# Redesigning a minibinder against a STAS/SEC14 domain

The target was a STAS/SEC14 domain-containing protein from Motiliproteus, and the binder a 67-residue minibinder. Every structure and every outcome below was computed; nothing here was measured at the bench.

Target sequence: MDAIVAARIEISRRGEMLHALMTGRVCPTSIRLAFLDIASCCLEHNIGRLLLEDRSSFRGSAQLKPQDVFELSLCFSEWFRGRQVAYVCRETDFDLGLGVMTCKANGLNIECFGSYDQGLSWLLHAHSQPPLSELGPELLVDRQLVS

Starting binder sequence: MSRLERFAKYAGNFDPFFFLRLPDFLTRLSREEAKQILRELLKSADPEDRKSLEAFIRDNKDEIFAN

Here is the predicted structure of the unmutated complex.
């Protein structure tokens, strides 16, 4: 019975970085809402660096078609323009193809990683920032996404 | 005839406006970047959608690539 691993998003702040964790079963509507929630947080708190940890999965056969990935990527690149984005997903879902390529071509500073540590290292290394250990996490958003 | 009307024949299962937004984006890129995007789009598409995309690209090269 699969009725309810509902899509969920947790967003926390650590200094000048946001960590967004997406879990549960998503559909095209709920993943779009999750991205908008994250972008709103980045804007509201004036955050320029995002670690987006995507541990979600699509319900049944509700996978995004390539054209939908393209359209979403155009939106994503606009919503996160000017920010550095480490997109972390499982290696089996790791996609260096259409989505990331479209975002990069549209000028977004984004890279995909197979692990949290790789994404975090990339975000911190590129900026020579102080260690995050001195700034405990602050939970900003914890919500279930309704489609 | 408007671009939307000319491109409608390729729509199939696509959002009818997809064939307006794709060239609007691709013409802002270098030819190499545009080719990479199209390659990934074609690679990921179902066979029927791929056929529509290939026909669109073949027939409209002058409108979907920069100079």
């Amino acid at each position: 019975m699969d009725a309810i691993v509902a899509a969920r998003i947790e967003i926390s702040r650590r200094g000048e970085m946001l960590h967004a964790l997406m879990t549960g079963r998503v559909c095209p509507t709920s993943i779009r809402l999750a991205f908008l929630d994250i972008a709103s947080c980045c804007l509201e708190h004036n955050i320029g660096r995002l670690l987006l940890e995507d541990r979600s999965s699509f319900r049944g056969s509700a996978q995004l078609k390539p054209q939908d990935v393209f359209e979403l990527s155009l939106c994503f690149s606009e919503w996160f323009r000017g920010r550095q984005v480490a997109y972390v997903c499982r290696e089996t879902d790791f996609d260096l193809g259409l989505g990331v390529m479209t975002c990069k071509a549209n000028g977004l500073n984004i890279e995909c990683f197979g692990s949290y540590d790789q994404g975090l290292s990339w975000l911190l290394h590129a900026h020579s920032q102080p260690p995050l250990s001195e700034l405990g996490p602050e939970l900003l958003v914890d919500r279930q996404l309704v489609s | 005839m408007s671009r939307l009307e000319r491109f409608a024949k390729y729509a199939g299962n696509f959002d009818p406006f997809f064939f307006l937004r794709l060239p609007d984006f691709l013409t802002r890129l270098s030819r190499e970047e545009a080719k990479q995007i199209l390659r990934e789009l074609l690679k990921s598409a179902d066979p029927e959608d791929r056929k529509s995309l290939e026909a669109f690209i073949r027939d409209n090269k002058d409108e979907i690539f920069a100079n």

The site covered two stretches of the target, Lys65 to Leu74 and Asp95 to Asn106. Most of it was greasy (Pro66, Phe70, Leu74, Leu98, Met101, Ala105), with charge supplied by Lys65, Glu71 and Asp95. The starting binder met it mainly with helices 2 and 3. Phe18, Leu22 and Phe25 lay on the Phe70 side, Ile37 and Leu41 packed against Met101 and Leu98, and two salt bridges, binder Arg21 to target Glu71 and binder Asp49 to target Lys65, flanked them.

Each candidate was compared with the baseline, the best design so far, and replaced it only if predicted to bind better.

## p.Ser44Met

Ser44, on helix 3 of the binder, packed on target Pro66. As far as binding the target goes, p.Ser44Met was predicted to be beneficial, and it joined the baseline. Met44 kept Pro66 and added target Val69. The likely reason is that a longer, greasy side chain covers more of this nonpolar patch than a small hydroxyl can.

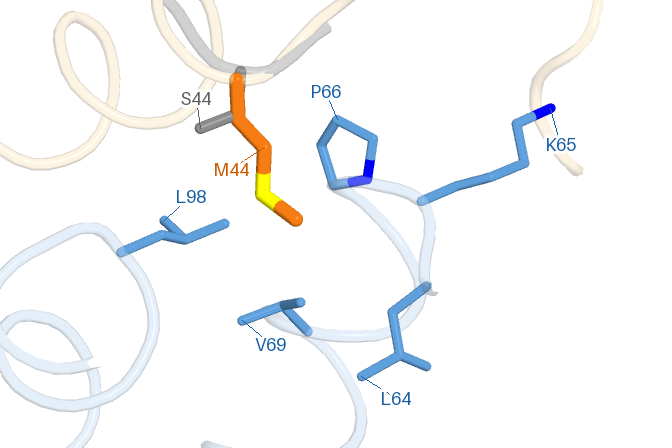
p.Ser44Met close up, old side chain gray, new one orange, and target Leu64, Lys65, Pro66, Val69 and Leu98 blue. Here and below, any dashes link polar atoms that lie close in one sampled model; some don't hold up in repeat predictions, and the text doesn't count them.

## p.Phe14Met/p.Glu33Leu

Phe14, in a binder loop, packed on target Gln67; Glu33, on helix 3, had no steady contact with the target. Computed for p.Phe14Met/p.Glu33Leu: tighter binding to the target, so both mutations were carried forward. Met14 stayed on Gln67, while Leu33 now packed on target Ala105. Swapping a charge for a greasy side chain beside Ala105 probably helped, though the pair was never separated. Glu40 of the binder now sat close to target Asp95, a like charge.

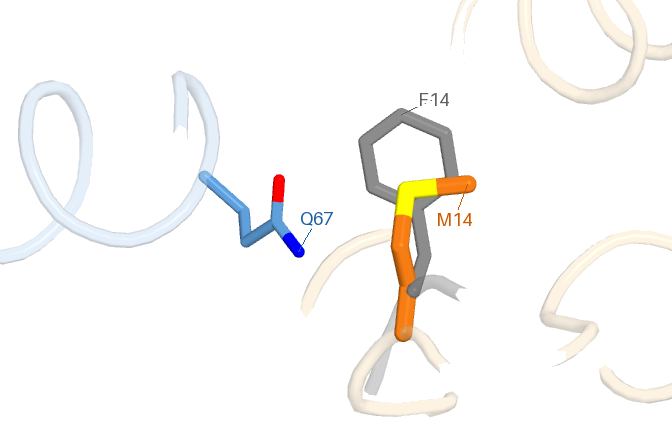
p.Phe14Met close up, with target Gln67.

## p.Ile37Lys/p.Leu41Ile

Both residues were on helix 3: Ile37 packed on target Met101, and Leu41 on target Pro66 and Leu98. Should the binder carry p.Ile37Lys/p.Leu41Ile, its affinity for the target was predicted to fall sharply, and the baseline stood. The model gave no reliable pose, so there were no new contacts to read. A lysine charge facing Met101 is the likelier culprit, but the pair leaves that open.

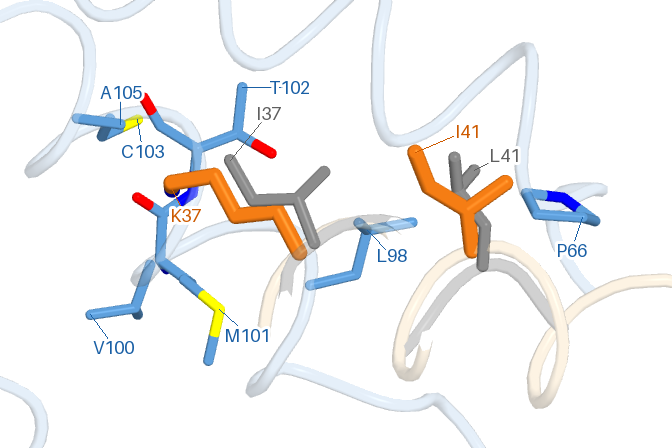
p.Ile37Lys/p.Leu41Ile laid onto the earlier design's pose, with target Pro66, Leu98, Val100, Met101, Thr102, Cys103 and Ala105.

## p.Tyr10Phe

Tyr10, on helix 1, made no steady contact with the target. As far as binding the target goes, p.Tyr10Phe was predicted to be detrimental, and it was dropped. Phe10 made no contact either. The only listed change was distant, with binder Met44 leaving target Asp95, which hardly explains the result.

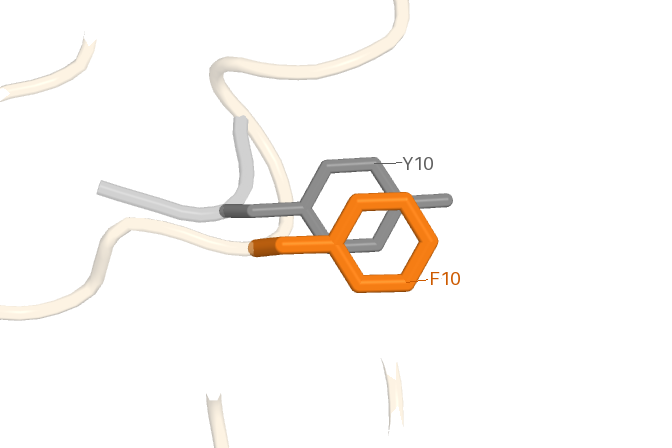
p.Tyr10Phe close up, with no target residue near enough to be drawn.

## p.Met14Leu/p.Glu40Val

Met14 packed on target Gln67. Glu40, on helix 3, packed on target Leu98 and Met101 with its charge near Asp95. Computed for p.Met14Leu/p.Glu40Val: much weaker binding to the target; the baseline was unchanged. Yet Leu14 held Gln67, and Val40 kept both its partners and added target Leu96. Removing the like charge did not rescue the candidate, and the contacts do not account for so large a drop.

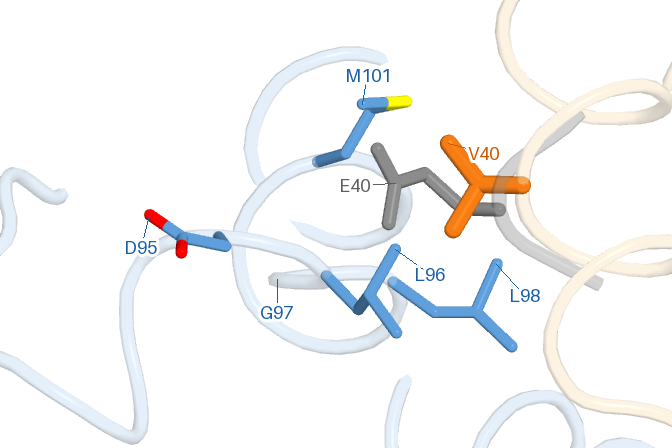
p.Glu40Val close up, with target Asp95, Leu96, Gly97, Leu98 and Met101.

## p.Arg58Glu

Arg58, on helix 4, had no steady contact with the target. Should the binder carry p.Arg58Glu, its affinity for the target was expected to fall, so Arg58 was retained. Glu58 touched nothing on the target either. The mutation reversed a charge, but the contacts offer no explanation for the loss.

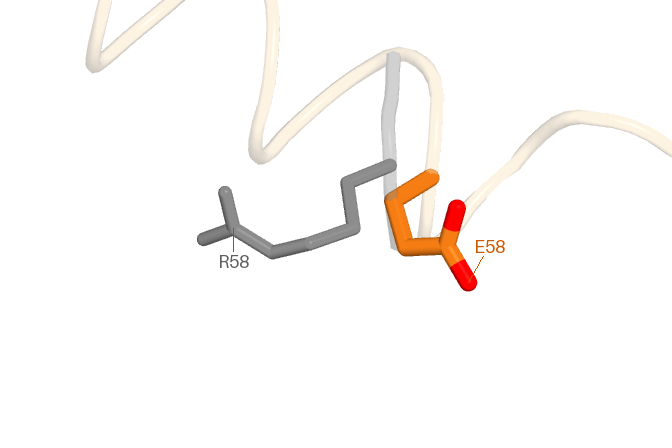
p.Arg58Glu close up, with no target residue near enough to be drawn.

## p.Leu22Phe

Leu22, on helix 2, packed on target Phe70. As far as binding the target goes, p.Leu22Phe was predicted to be detrimental, and leucine stayed in the baseline. Phe22 still packed on Phe70, but binder Arg21 no longer packed on target Glu71, and Met44 lost Asp95. The bulkier ring may have unsettled its neighbors.

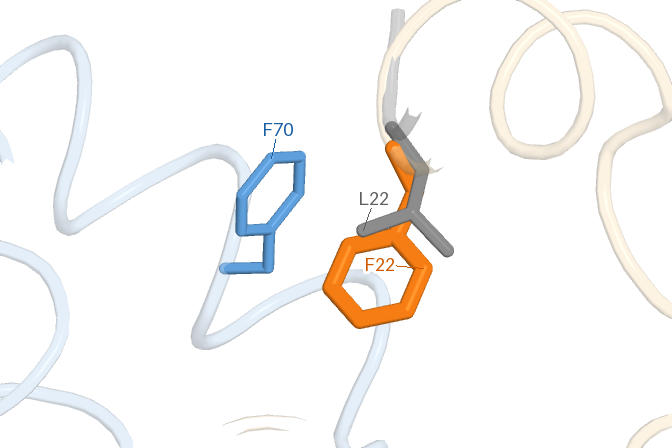
p.Leu22Phe close up, with target Phe70.

## p.Phe18Val/p.Gln36Arg

Phe18, on helix 2, packed on target Gln67 and Phe70; Gln36, on helix 3, packed on target Met101. Computed for p.Phe18Val/p.Gln36Arg: far weaker binding to the target, and neither mutation was kept. Arg36 remained on Met101, whereas Val18 held only Gln67. Losing the aromatic ring, and with it Phe70, is the probable cause.

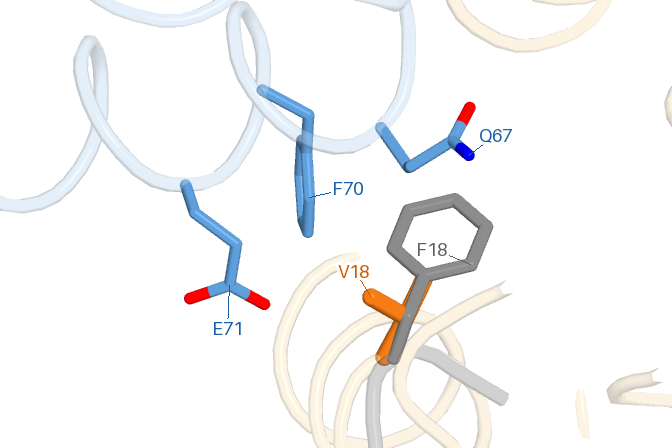
p.Phe18Val close up, with target Gln67, Phe70 and Glu71.

## p.Phe25Ala/p.Leu41Trp

Phe25, on helix 2, packed on target Phe70, Leu74, Thr102, Ala105 and Asn106. Leu41 packed on target Pro66 and Leu98. Should the binder carry p.Phe25Ala/p.Leu41Trp, its affinity for the target was predicted to fall steeply; the baseline held. No trustworthy pose emerged. One mutation removed most of a side chain and the other added a bulky one, and either could have been responsible.

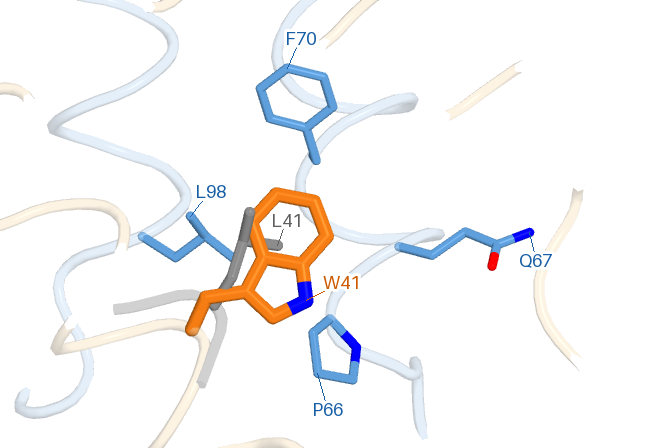
p.Leu41Trp close up, with target Pro66, Gln67, Phe70 and Leu98.

## p.Phe18Met/p.Glu40Val

Phe18 again began on target Gln67 and Phe70, and Glu40 on Leu98 and Met101, close to Asp95. As far as binding the target goes, p.Phe18Met/p.Glu40Val was predicted to be severely detrimental, and the baseline stayed put. Val40 kept its packing, but Met18 touched only target Glu71. As with valine at position 18, the loss of the ring from Phe70 probably mattered.

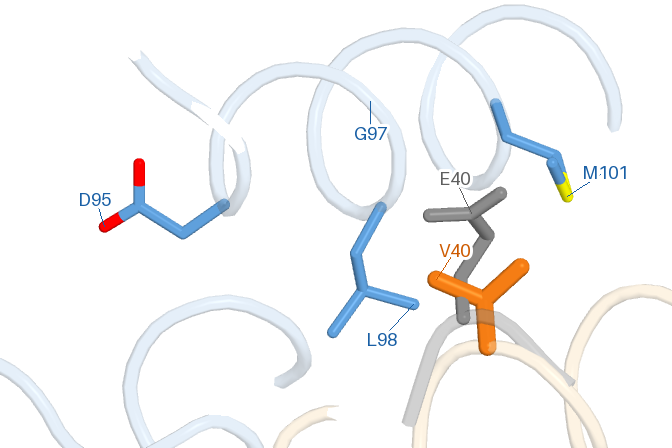
p.Glu40Val, from the candidate with p.Phe18Met, beside target Asp95, Gly97, Leu98 and Met101.

## p.Arg21Met/p.Leu22Tyr

Arg21, on helix 2, packed on target Glu71 and formed a salt bridge with it; its neighbor Leu22 packed on Phe70. Computed for p.Arg21Met/p.Leu22Tyr: much weaker binding to the target, so both original residues remained. No dependable pose resulted. Methionine cannot pair with Glu71, a plausible part of the loss, though the tyrosine may have contributed.

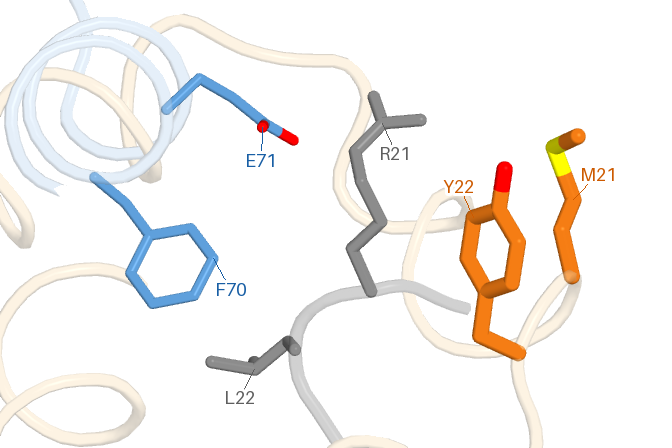
p.Arg21Met/p.Leu22Tyr laid onto the earlier design's pose, with target Phe70 and Glu71.

## p.Leu29Val/p.Ile37Ser

Leu29, in a loop, packed on target Ala105, and Ile37 on Met101. Should the binder carry p.Leu29Val/p.Ile37Ser, its affinity for the target was modelled to fall heavily, and the candidate was set aside. The pose could not be trusted. Serine is small and polar, a likely poor match for Met101, but the valine cannot be excluded.

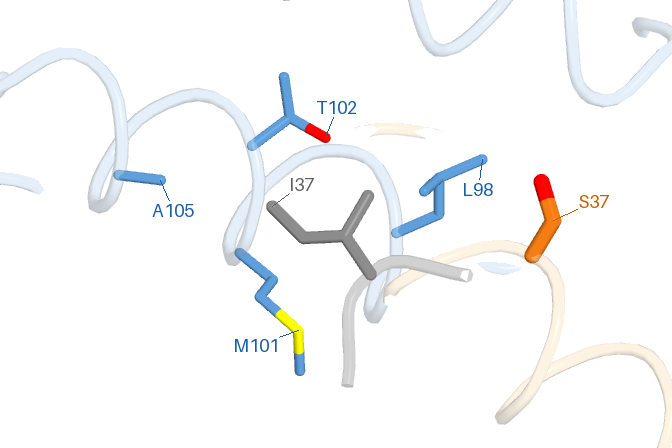
p.Ile37Ser laid onto the earlier design's pose, with target Leu98, Met101, Thr102 and Ala105.

## p.Ile37Phe/p.Asp49Gln

Ile37 packed on target Met101; Asp49, on helix 4, formed a salt bridge with target Lys65. As far as binding the target goes, p.Ile37Phe/p.Asp49Gln was predicted to be strongly detrimental, leaving the baseline as it was. Phe37 reached Phe70, Leu98, Met101 and Thr102, but binder Leu22 lost Phe70 and Leu33 lost Ala105. Gln49 packed on Pro66 without the salt bridge. The larger ring may have crowded out its neighbors.

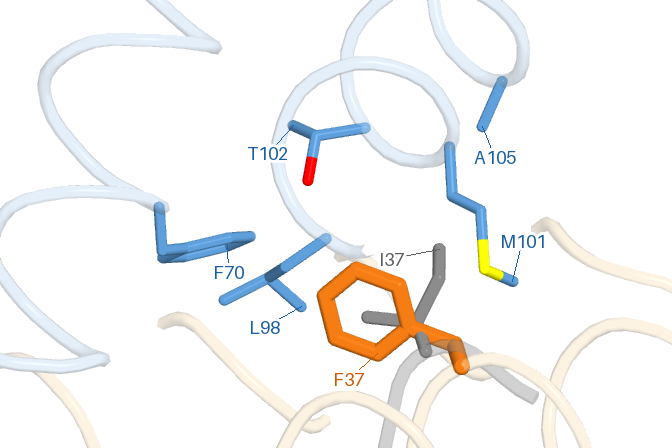
p.Ile37Phe close up, with target Phe70, Leu98, Met101, Thr102 and Ala105.

## p.Glu40Tyr/p.Asp49Ser

Glu40 packed on target Leu98 and Met101 near Asp95, and Asp49 paired with Lys65. Computed for p.Glu40Tyr/p.Asp49Ser: weaker binding to the target, and neither was adopted. Tyr40 kept both partners and added Gly97, but Ser49 made no steady contact. The lost salt bridge is the more likely cause.

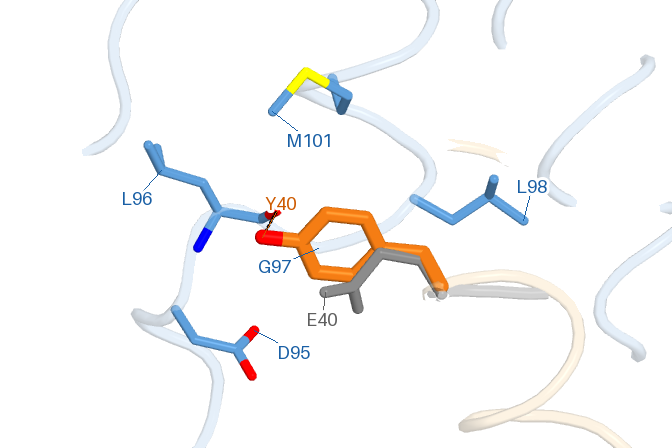
p.Glu40Tyr close up, with target Asp95, Leu96, Gly97, Leu98 and Met101.

## p.Phe25Leu/p.Glu40Lys

Phe25 packed on target Phe70, Leu74, Thr102, Ala105 and Asn106; Glu40 lay on Leu98 and Met101, its charge near Asp95. Should the binder carry p.Phe25Leu/p.Glu40Lys, its affinity for the target was predicted to rise, and the pair entered the baseline. Leu25 kept Phe70, Ala105 and Asn106, and Lys40 kept Leu98. Arg21 gained Leu74, and Phe18 gained Glu71. Replacing a negative charge near Asp95 with a positive one probably helped, though the share due to Leu25 is unknown.

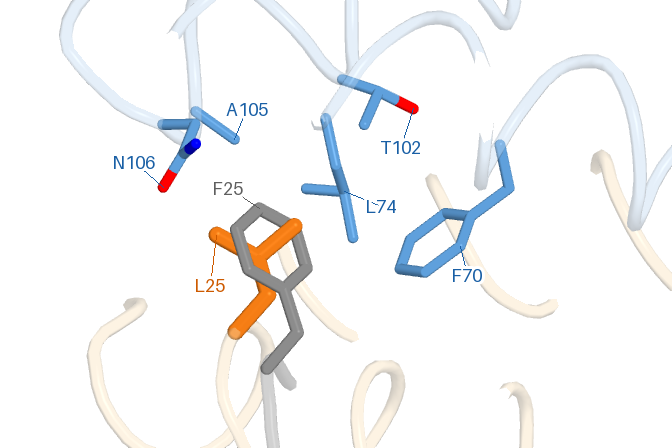
p.Phe25Leu close up, with target Phe70, Leu74, Thr102, Ala105 and Asn106.

## p.Arg21Ile/p.Leu33Thr

Arg21 packed on target Glu71 and Leu74 and held its salt bridge to Glu71; Leu33 packed on Ala105. As far as binding the target goes, p.Arg21Ile/p.Leu33Thr was predicted to be detrimental, and the baseline survived. Ile21 packed on Phe70 and Glu71 but could not pair with the acid, and Thr33 had no steady contact. Both losses plausibly counted.

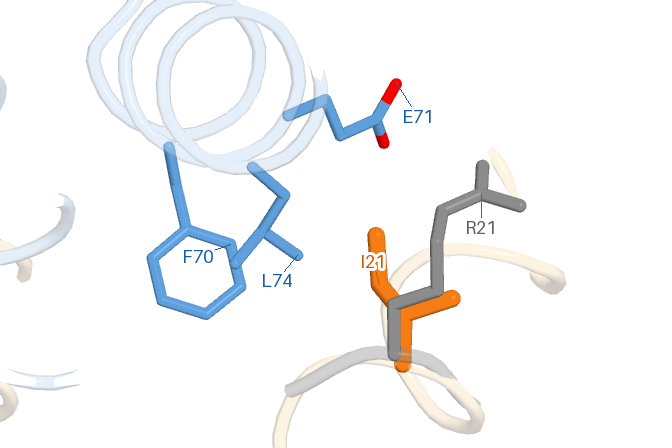
p.Arg21Ile close up, with target Phe70, Glu71 and Leu74.

## p.Pro23Tyr/p.Leu41Ala

Pro23, on helix 2, had no steady contact with the target, while Leu41 packed on Pro66 and Leu98. Computed for p.Pro23Tyr/p.Leu41Ala: weaker binding to the target, so neither mutation advanced. Tyr23 found no partner, and Ala41 only grazed Pro66 and Leu98. Alanine is probably too short to fill leucine's place.

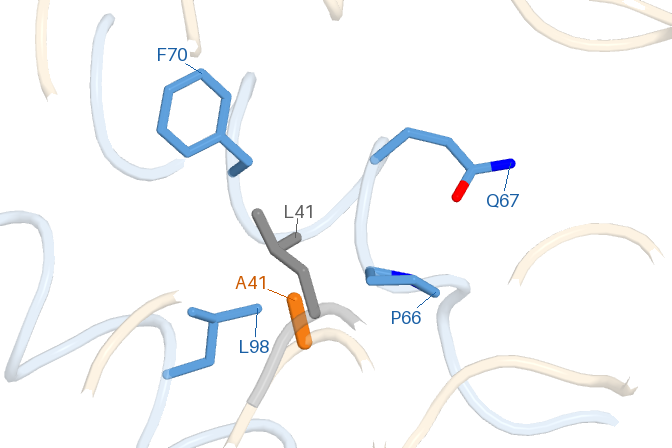
p.Leu41Ala, from the candidate with p.Pro23Tyr, beside target Pro66, Gln67, Phe70 and Leu98.

## p.Leu41Ala

Here Leu41, on Pro66 and Leu98, was changed alone. Should the binder carry p.Leu41Ala, its affinity for the target was predicted to fall a long way, and leucine was retained. Ala41 kept Leu98 but lost Pro66. Met44 picked up Leu64, Lys65 and Val69, evidently without compensating. The lost bulk is the likely reason; why the fall exceeded that of the pair with p.Pro23Tyr is unclear.

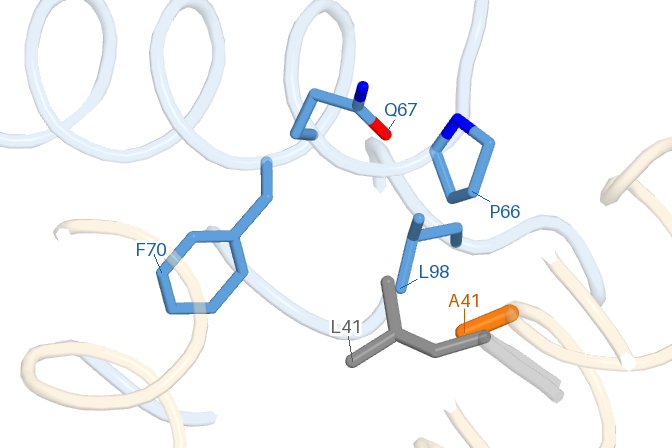
p.Leu41Ala as a single mutation, beside target Pro66, Gln67, Phe70 and Leu98.

## The overall best

The best design carried p.Phe14Met/p.Glu33Leu/p.Ser44Met/p.Phe25Leu/p.Glu40Lys and was predicted to bind far better than the starting binder.

Final binder sequence: MSRLERFAKYAGNMDPFFFLRLPDLLTRLSRELAKQILRKLLKMADPEDRKSLEAFIRDNKDEIFAN

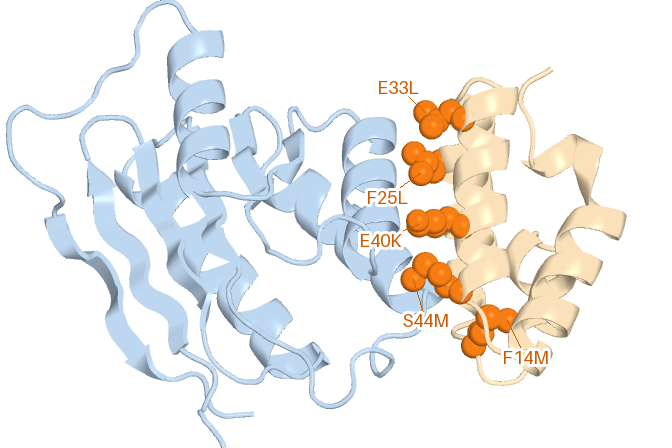
The whole final complex, target pale blue and binder pale orange, with the side chains that differ from the start as orange spheres.

## What this target wants from a binder

The predictions favor a greasy core on helices 2 and 3, framed by well-placed charges. Leucine at 41, against target Pro66 and Leu98, has the clearest support, since alanine alone was costly. Leucine at 22 suited Phe70 better than phenylalanine did. Phenylalanine at 18 and isoleucine at 37 also look worth keeping: every replacement tried did poorly, though always alongside another mutation. Methionine at 44 extended the greasy surface, and leucine at 33 probably did the same beside Ala105. At 25, leucine was accepted in a winning pair, while alanine appeared in a losing one.

For charge, the predictions favor arginine at 21 facing Glu71, aspartate at 49 facing Lys65 and, more tentatively, lysine at 40 near Asp95. Neutral residues at 40 appeared only in losing pairs, so removing the negative charge may not be enough.

What to avoid is polar or charged groups against Met101, shortened side chains in the core, and extra bulk that disturbs neighbors. Tyr10 and Arg58 are best left alone too, even though their contacts do not show why.